# Substitutions in a nanobody against a Microbacteriaceae kinase

The target is a kinase from Microbacteriaceae, possibly a single domain of it.

Target sequence: MATFAVVVNGAPASGKTTLSRILRAELDLPLVAKDAVKEALVEAVGAPLPTRDLGGLSQDVVWRVVGMIDGPVLVESFWGTGRDEEFFARGLKVAGVTSGVEIWCEAPLEVLRERFTTRPRHAVHDDANRMPEWEASARTARPISGFPVIRVDTTGPVDTAQLAAELRTMIPTPPDGQQHSA

Starting nanobody, numbered sequentially along the chain: QWQLVESGGGLVQAGGSLRLSCTASGRISSLNPFGWYRQTAGNEREWVAYIFGEQGTNYADSVKGRFTISRDNAKNTVYLQMNSLKPEDTAVYYCAAAKEHYFGYYSPDSMDSWGQGTPVTVSS

Predicted starting complex, target first:
Amino acid sequence: MATFAVVVNGAPASGKTTLSRILRAELDLPLVAKDAVKEALVEAVGAPLPTRDLGGLSQDVVWRVVGMIDGPVLVESFWGTGRDEEFFARGLKVAGVTSGVEIWCEAPLEVLRERFTTRPRHAVHDDANRMPEWEASARTARPISGFPVIRVDTTGPVDTAQLAAELRTMIPTPPDGQQHSA
Amino acid sequence: QWQLVESGGGLVQAGGSLRLSCTASGRISSLNPFGWYRQTAGNEREWVAYIFGEQGTNYADSVKGRFTISRDNAKNTVYLQMNSLKPEDTAVYYCAAAKEHYFGYYSPDSMDSWGQGTPVTVSS
Repeated sequence: MATFAVVVNGAPASGKTTLSRILRAELDLPLVAKDAVKEALVEAVGAPLPTRDLGGLSQDVVWRVVGMIDGPVLVESFWGTGRDEEFFARGLKVAGVTSGVEIWCEAPLEVLRERFTTRPRHAVHDDANRMPEWEASARTARPISGFPVIRVDTTGPVDTAQLAAELRTMIPTPPDGQQHSA
Repeated sequence: QWQLVESGGGLVQAGGSLRLSCTASGRISSLNPFGWYRQTAGNEREWVAYIFGEQGTNYADSVKGRFTISRDNAKNTVYLQMNSLKPEDTAVYYCAAAKEHYFGYYSPDSMDSWGQGTPVTVSS
């Protein structure tokens, strides 16, 4: 069970996907990313799936997979303010996560909008038809975990080696036995 | 907004140790970063140590390995253990707190609440 999570959150196009992949490599931790799960489900089925149901299902899968991982885990998704607080809290219980840190990826709204409209993405995400919903969510989004929050400005380059070093001071070492061998 | 009160400063010989305490008037939690800063005459306050979460610590290069920041949320208190003190550590030490932690921002300008300071003198 993963009792500690590094939660990478932010509005779509906030740079959270790129950052989480870099941190996975720097920290040598497993990463469970909602959009990657969503894409894998569509590819495995080979047929269209309802987008609204797929989003909720994918997030449930994320938390169930987190619950299967021993040791610290990176979890990346967007959890919208006013929409997802109860789902997030329930997911933590399902996964057995009791502590963590939230990385909140942020940039000015106009930067986010430009990124959202120009980025290549898997068709399952349907970005063009979701623009009005994205705008509303991005404008009001804030951290939702209840964990300590590190706000990260992704407008320009991020010193990911230094961010990983800071995170290492926060991630618990196992008290005995589970990750080590002599 | 917290009211912060430092204690534990004083006179100590080089090579000695002091422990500073910072007690907050309100409940503190792992959600709020705390830091220690110091100021010498004629200079601006400089960052010394910073704690975020339960164990997320960072230190200025000049104090790494000698100073340790810690917190006890049940006592509303943050500590700075200062070992192997040097004359250049002589300063007024301030505790400060912030509402949010922004990655890469440890300067005094990032802090929201300040204590009154406690003087530390390290004699040779």

All structures and binding effects described here are computed predictions rather than measurements.

## Mutant 1: S30->R/G53->I

The nanobody's S30, in CDR1, grazes target P148, and G53, in CDR2, grazes target P148 and M170. With both enlarged, predicted binding is far weaker, so the starting design remains the current lead. No reliable pose emerges. Crowding near P148 is plausible, but either substitution could be responsible.

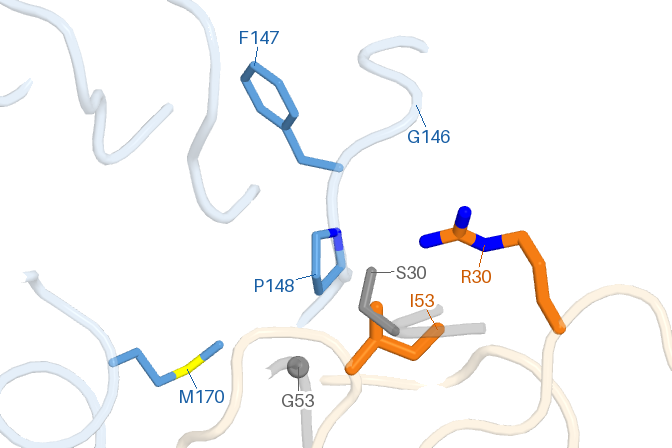
S30->R/G53->I laid onto the earlier pose near target P148 and M170, with old side chains gray, new ones orange and target residues blue. The close-ups each come from a single predicted structure, whose polar contacts are dashed; the text follows the consensus of the predictions, so the two can differ.

## Mutant 2: F52->T/E100->N

F52 in CDR2 rests on target P148, V149, I150 and M170, while E100 in CDR3 forms a salt bridge with target R151. Computed binding goes down sharply, and the nanobody cannot be placed with confidence. The pair removes both a large nonpolar ring and a complementary charge, and either loss may matter.

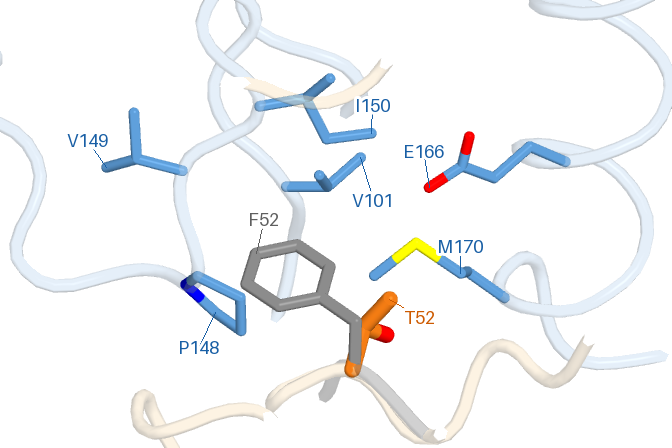
F52->T laid onto the earlier pose, beside target P148, V149, I150 and M170.

## Mutant 3: Q55->R

Q55 in CDR2 only brushes target T169. Arginine is predicted to boost binding, and this mutant becomes the current lead. R55 lies against target M170, suggesting that its longer side chain reaches nonpolar surface that glutamine misses.

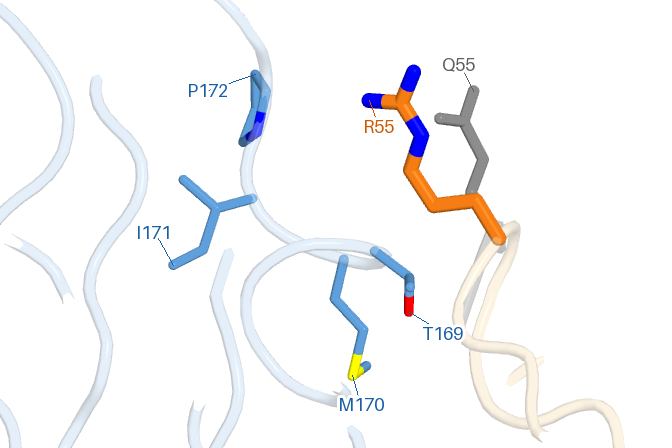
Q55->R with target T169, M170, I171 and P172.

## Mutant 4: H101->T

H101 in CDR3 contacts target I150, hydrogen-bonds to target E166, and pairs its backbone with that of target R151. The predicted effect of threonine is strongly negative. No dependable pose results, but this short, branched side chain probably cannot span the gap between strand residue I150 and helix residue E166.

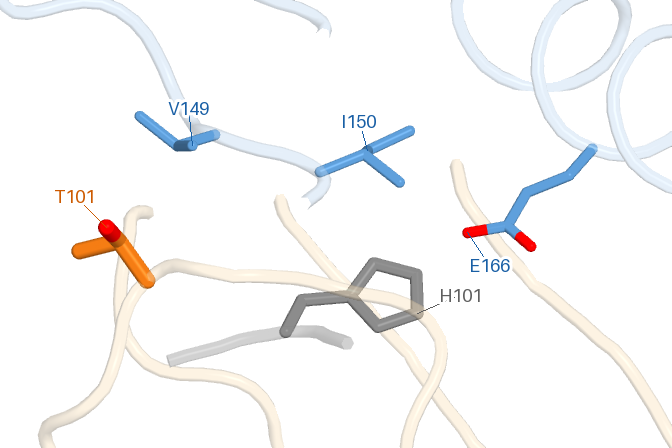
H101->T laid onto the earlier pose, with target V149, I150 and E166.

## Mutant 5: L31->G/N58->Y

L31 in CDR1 leans on target F147 and P148, and N58 in CDR2 scarcely reaches target Q162. Predicted binding is stronger, and both substitutions join R55 in the current lead.

G31 keeps only a faint contact with P148, while Y58 settles against target E166. The nanobody's R55 leaves target M170 and gains hydrogen bonds to the backbone of target R168 and T169. The tyrosine ring may cover the helix better, or glycine may let the loops adjust; their contributions are not separated.

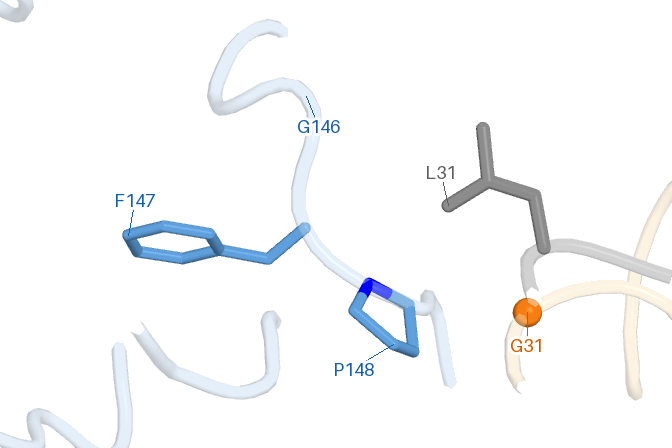
L31->G beside target G146, F147 and P148.

## Mutant 6: Y102->H/F103->V

In CDR3, Y102 lies against target R151. F103 bonds backbone to backbone with R151 and contacts target D159, Q162 and L163. Computed binding is essentially unchanged, and the current lead stays.

H102 still meets R151, and V103 keeps the backbone bond while touching target I150, V152, Q162 and L163. The nanobody's R55 loses its backbone partners as Y58 gains one in target E166. Gains and losses may roughly cancel.

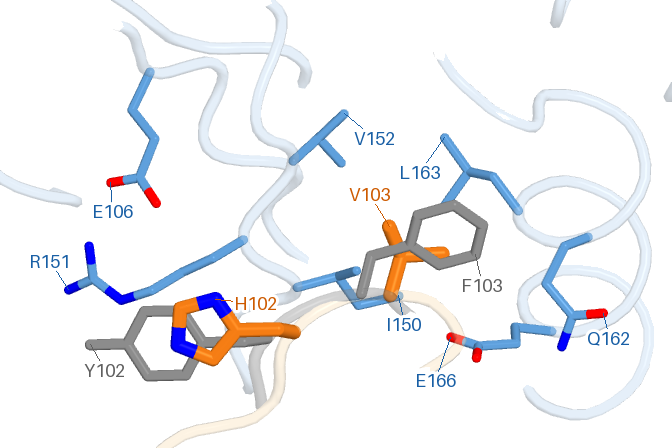
Y102->H/F103->V among target E106, R151, V152, Q162 and L163.

## Mutant 7: G53->D/Y106->E

G53 in CDR2 skims target M170, and Y106 in CDR3 lightly touches target Q162 and E166. This mutant is far inferior by the score and has no convincing pose. One new carboxylate would sit near nonpolar M170 and the other near acidic E166, so charge burial or repulsion could be the cause.

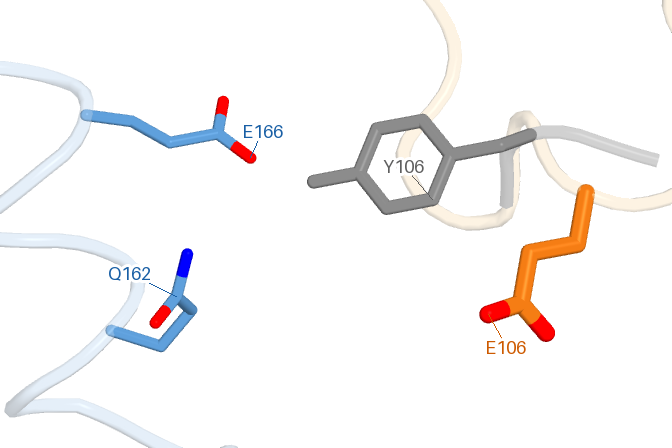
Y106->E laid onto the earlier pose, near target Q162 and E166.

## Mutant 8: H101->Y

Tyrosine replaces the CDR3 histidine that links target I150, R151 and E166. Predicted binding is much weaker. Yet Y101 makes the same kinds of contact, including the hydrogen bond to E166. The nanobody's R55 loses bonds to the backbone of target R168 and I171, but mutant 6 tolerates that loss, so the contacts do not explain the result.

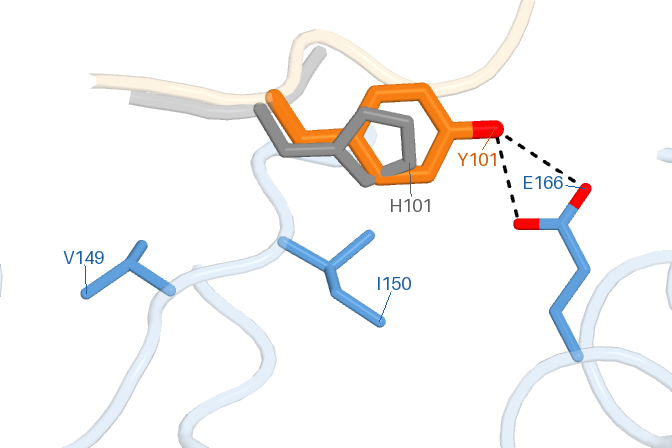
H101->Y with target V149, I150 and E166.

## Mutant 9: E100->K

This substitution reverses the charge of the CDR3 glutamate paired with target R151. It is predicted to diminish binding greatly, leaving no trustworthy pose. Lysine probably turns attraction into repulsion. Mutant 2 also fits a need for negative charge here.

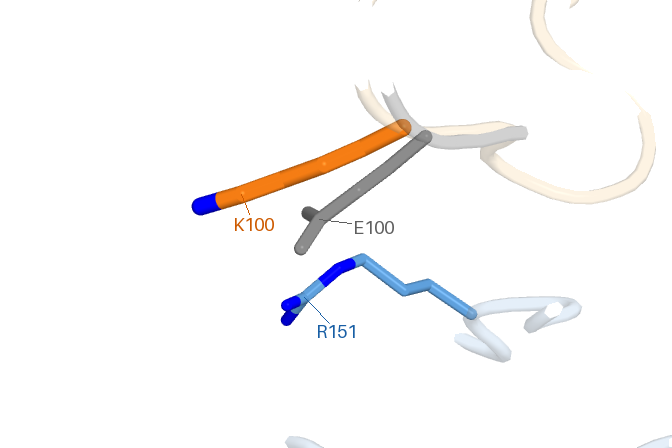
E100->K next to target R151.

## Mutant 10: R55->Q/H101->F

The nanobody's R55 hydrogen-bonds to the backbone of target R168, T169 and I171, and its H101 bonds to target E166. Computed binding goes down steeply, with no well-defined complex. Glutamine has less reach than arginine, and a phenylalanine ring cannot hydrogen-bond to E166, so both may contribute.

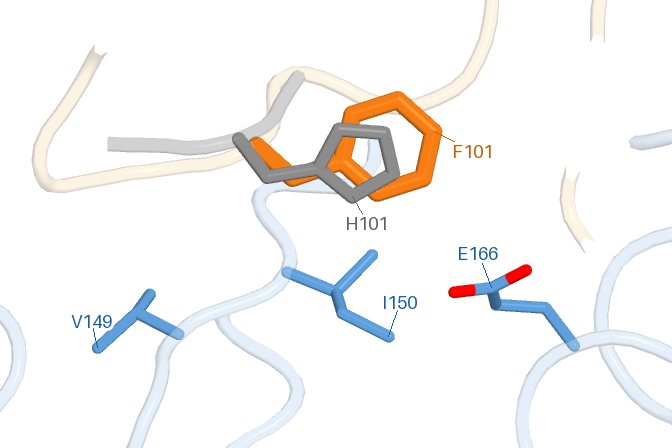
H101->F near target V149, I150 and E166.

## Mutant 11: H101->A/F103->G

Both CDR3 residues pair with the backbone of target R151, and their side chains cover target residues including I150, L163 and E166. Trimming them has a large negative predicted effect, and the pose becomes uncertain. Backbone bonds remain chemically possible, but lost packing and glycine's flexibility may leave them poorly supported.

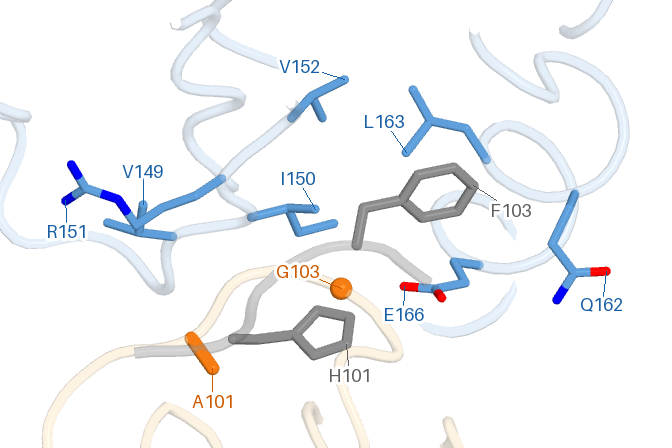
H101->A/F103->G laid onto the earlier pose, with target I150, R151, L163 and E166.

## Mutant 12: Y58->S/Y106->Q

Y58 in CDR2 rests on target E166, while Y106 in CDR3 brushes target Q162 and E166. By the score, the mutant is inferior to the current lead. Neither new residue holds a lasting contact, and the nanobody's R55 loses part of its grip. The smaller polar side chains probably cover the helix less well.

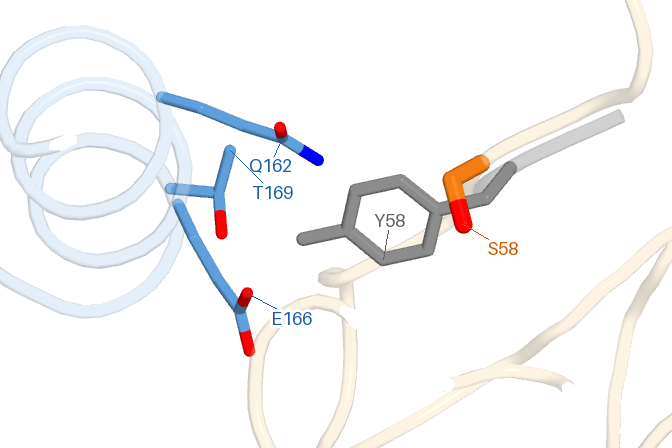
Y58->S facing target Q162, E166 and T169.

## Mutant 13: F103->V/Y105->S

In CDR3, F103 contacts target D159, Q162 and L163, whereas Y105 has no consistent target partner. Computed binding goes up, making this the current lead.

V103 retains the backbone bond to target R151 and the contacts with Q162 and L163; S105 stays unengaged. In CDR2, F52 regains target V149, R55 returns to target M170, and Y58 bonds to the backbone of target E166. Mutant 6 shows similar shifts without a gain, so either S105 helps indirectly or H102 may have masked a benefit of valine.

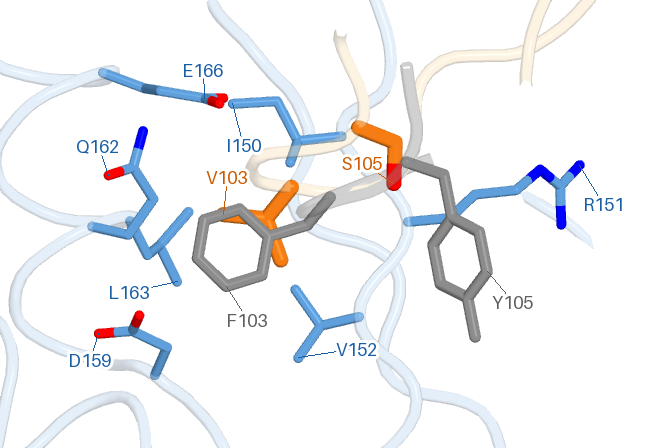
F103->V/Y105->S with target R151, D159, Q162 and L163.

## Mutant 14: Y58->L/Y106->N

The nanobody's Y58 now hydrogen-bonds to target T169 and the E166 backbone, and its Y106 to target Q162 and E166. Replacing both makes predicted binding far weaker. L58 still touches E166 but lacks the hydrogen bonds, N106 hardly reaches Q162, and nanobody F52 slips off target P148 and V149. The helix seems to suit tyrosine's combination of ring and hydroxyl.

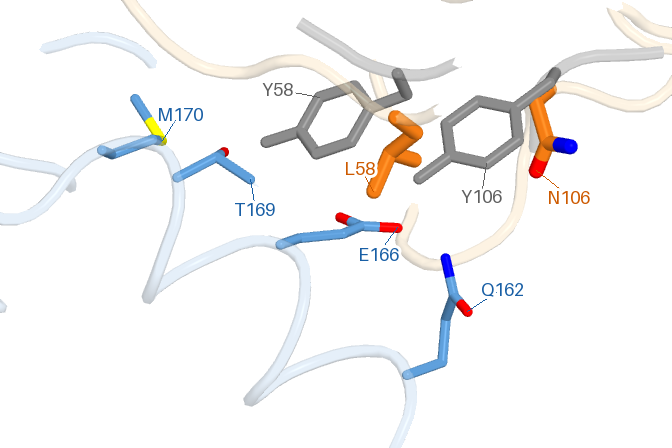
Y58->L/Y106->N beside target Q162, E166, T169 and M170.

## Mutant 15: Y58->N/H101->A

Y58 in CDR2 engages target E166 and T169, and H101 in CDR3 engages target I150, R151 and E166. The pair is predicted to diminish binding severely. N58 makes no stable contact, A101 keeps only the backbone bond to R151, and nanobody Y106 loses its bond to E166. Backbone pairing apparently cannot compensate for the disrupted network around E166.

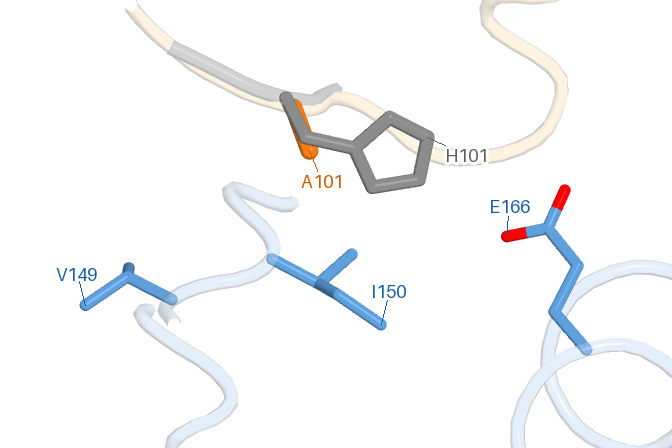
H101->A with target V149, I150 and E166.

## Mutant 16: F52->D/R55->H

In CDR2, F52 covers target P148, V149, I150 and M170, and R55 lies along target M170 and P172. The predicted effect is heavily negative, and no pose is credible. Burying aspartate in a nonpolar patch is probably costly, and histidine may also lack arginine's reach.

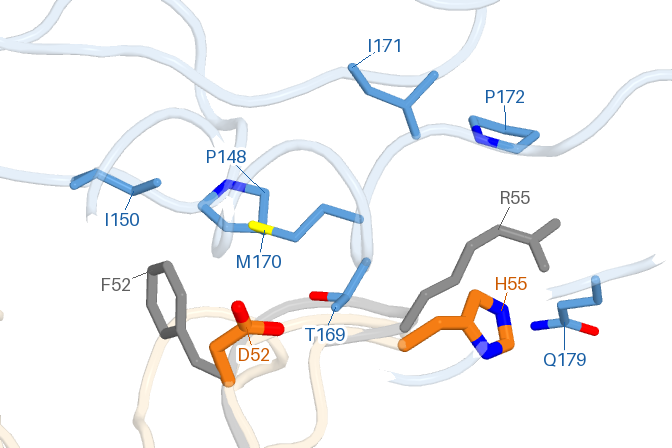
F52->D/R55->H laid onto the earlier pose, near target P148, I150, M170 and P172.

## Mutant 17: G56->R

G56 in CDR2 makes only glancing contact with target T169 and M170. With arginine, computed binding goes down drastically and the complex has no reliable arrangement. There may be no room for a long side chain, or the loop may need a backbone shape that favors glycine.

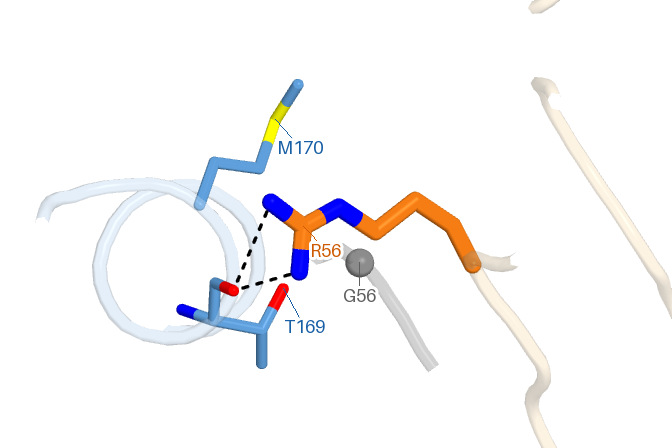
G56->R beside target T169 and M170.

## The best design and what the target wants

Mutant 13 ranks highest, with predicted binding far stronger than the start and a confidently modelled interface. It carries L31->G/Q55->R/N58->Y/F103->V/Y105->S.

Final sequence: QWQLVESGGGLVQAGGSLRLSCTASGRISSGNPFGWYRQTAGNEREWVAYIFGERGTYYADSVKGRFTISRDNAKNTVYLQMNSLKPEDTAVYYCAAAKEHYVGSYSPDSMDSWGQGTPVTVSS

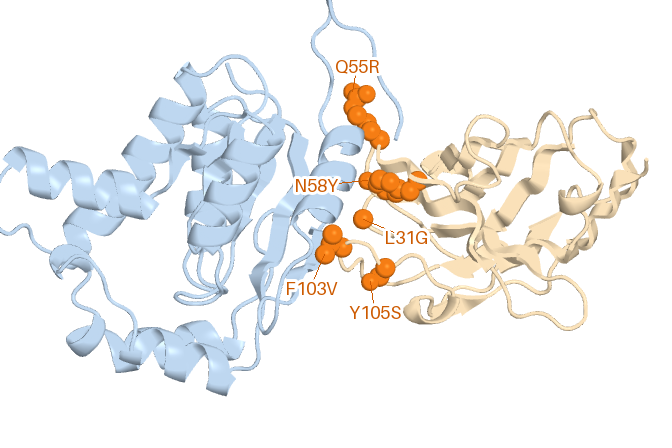
The whole final complex, with the target pale blue, the nanobody pale orange and side chains that differ from the start as orange spheres.

The predictions favor a CDR3 that pairs with the backbone of target R151 through positions 101 and 103, with an acidic residue at 100 to meet that arginine's charge. Histidine is preferred at 101, where it joins target I150 and E166. Position 103 accepts nonpolar valine or phenylalanine against target Q162 and L163, and nanobody Y102 adds a hydrogen bond to target E106.

In CDR2, they favor phenylalanine at 52 on the nonpolar patch around target I150 and M170, and arginine at 55 reaching target M170 and P172. Nanobody tyrosines at 58 and 106, tested only in paired substitutions, supply packing and hydrogen bonds around target E166.

The predictions argue against a positive charge at nanobody position 100, replacing H101 even with another ring, and arginine at 56. Paired substitutions also caution against small polar residues at 52 and bulk or charge at 53. A glycine that hardly contacts the target is not necessarily free to change.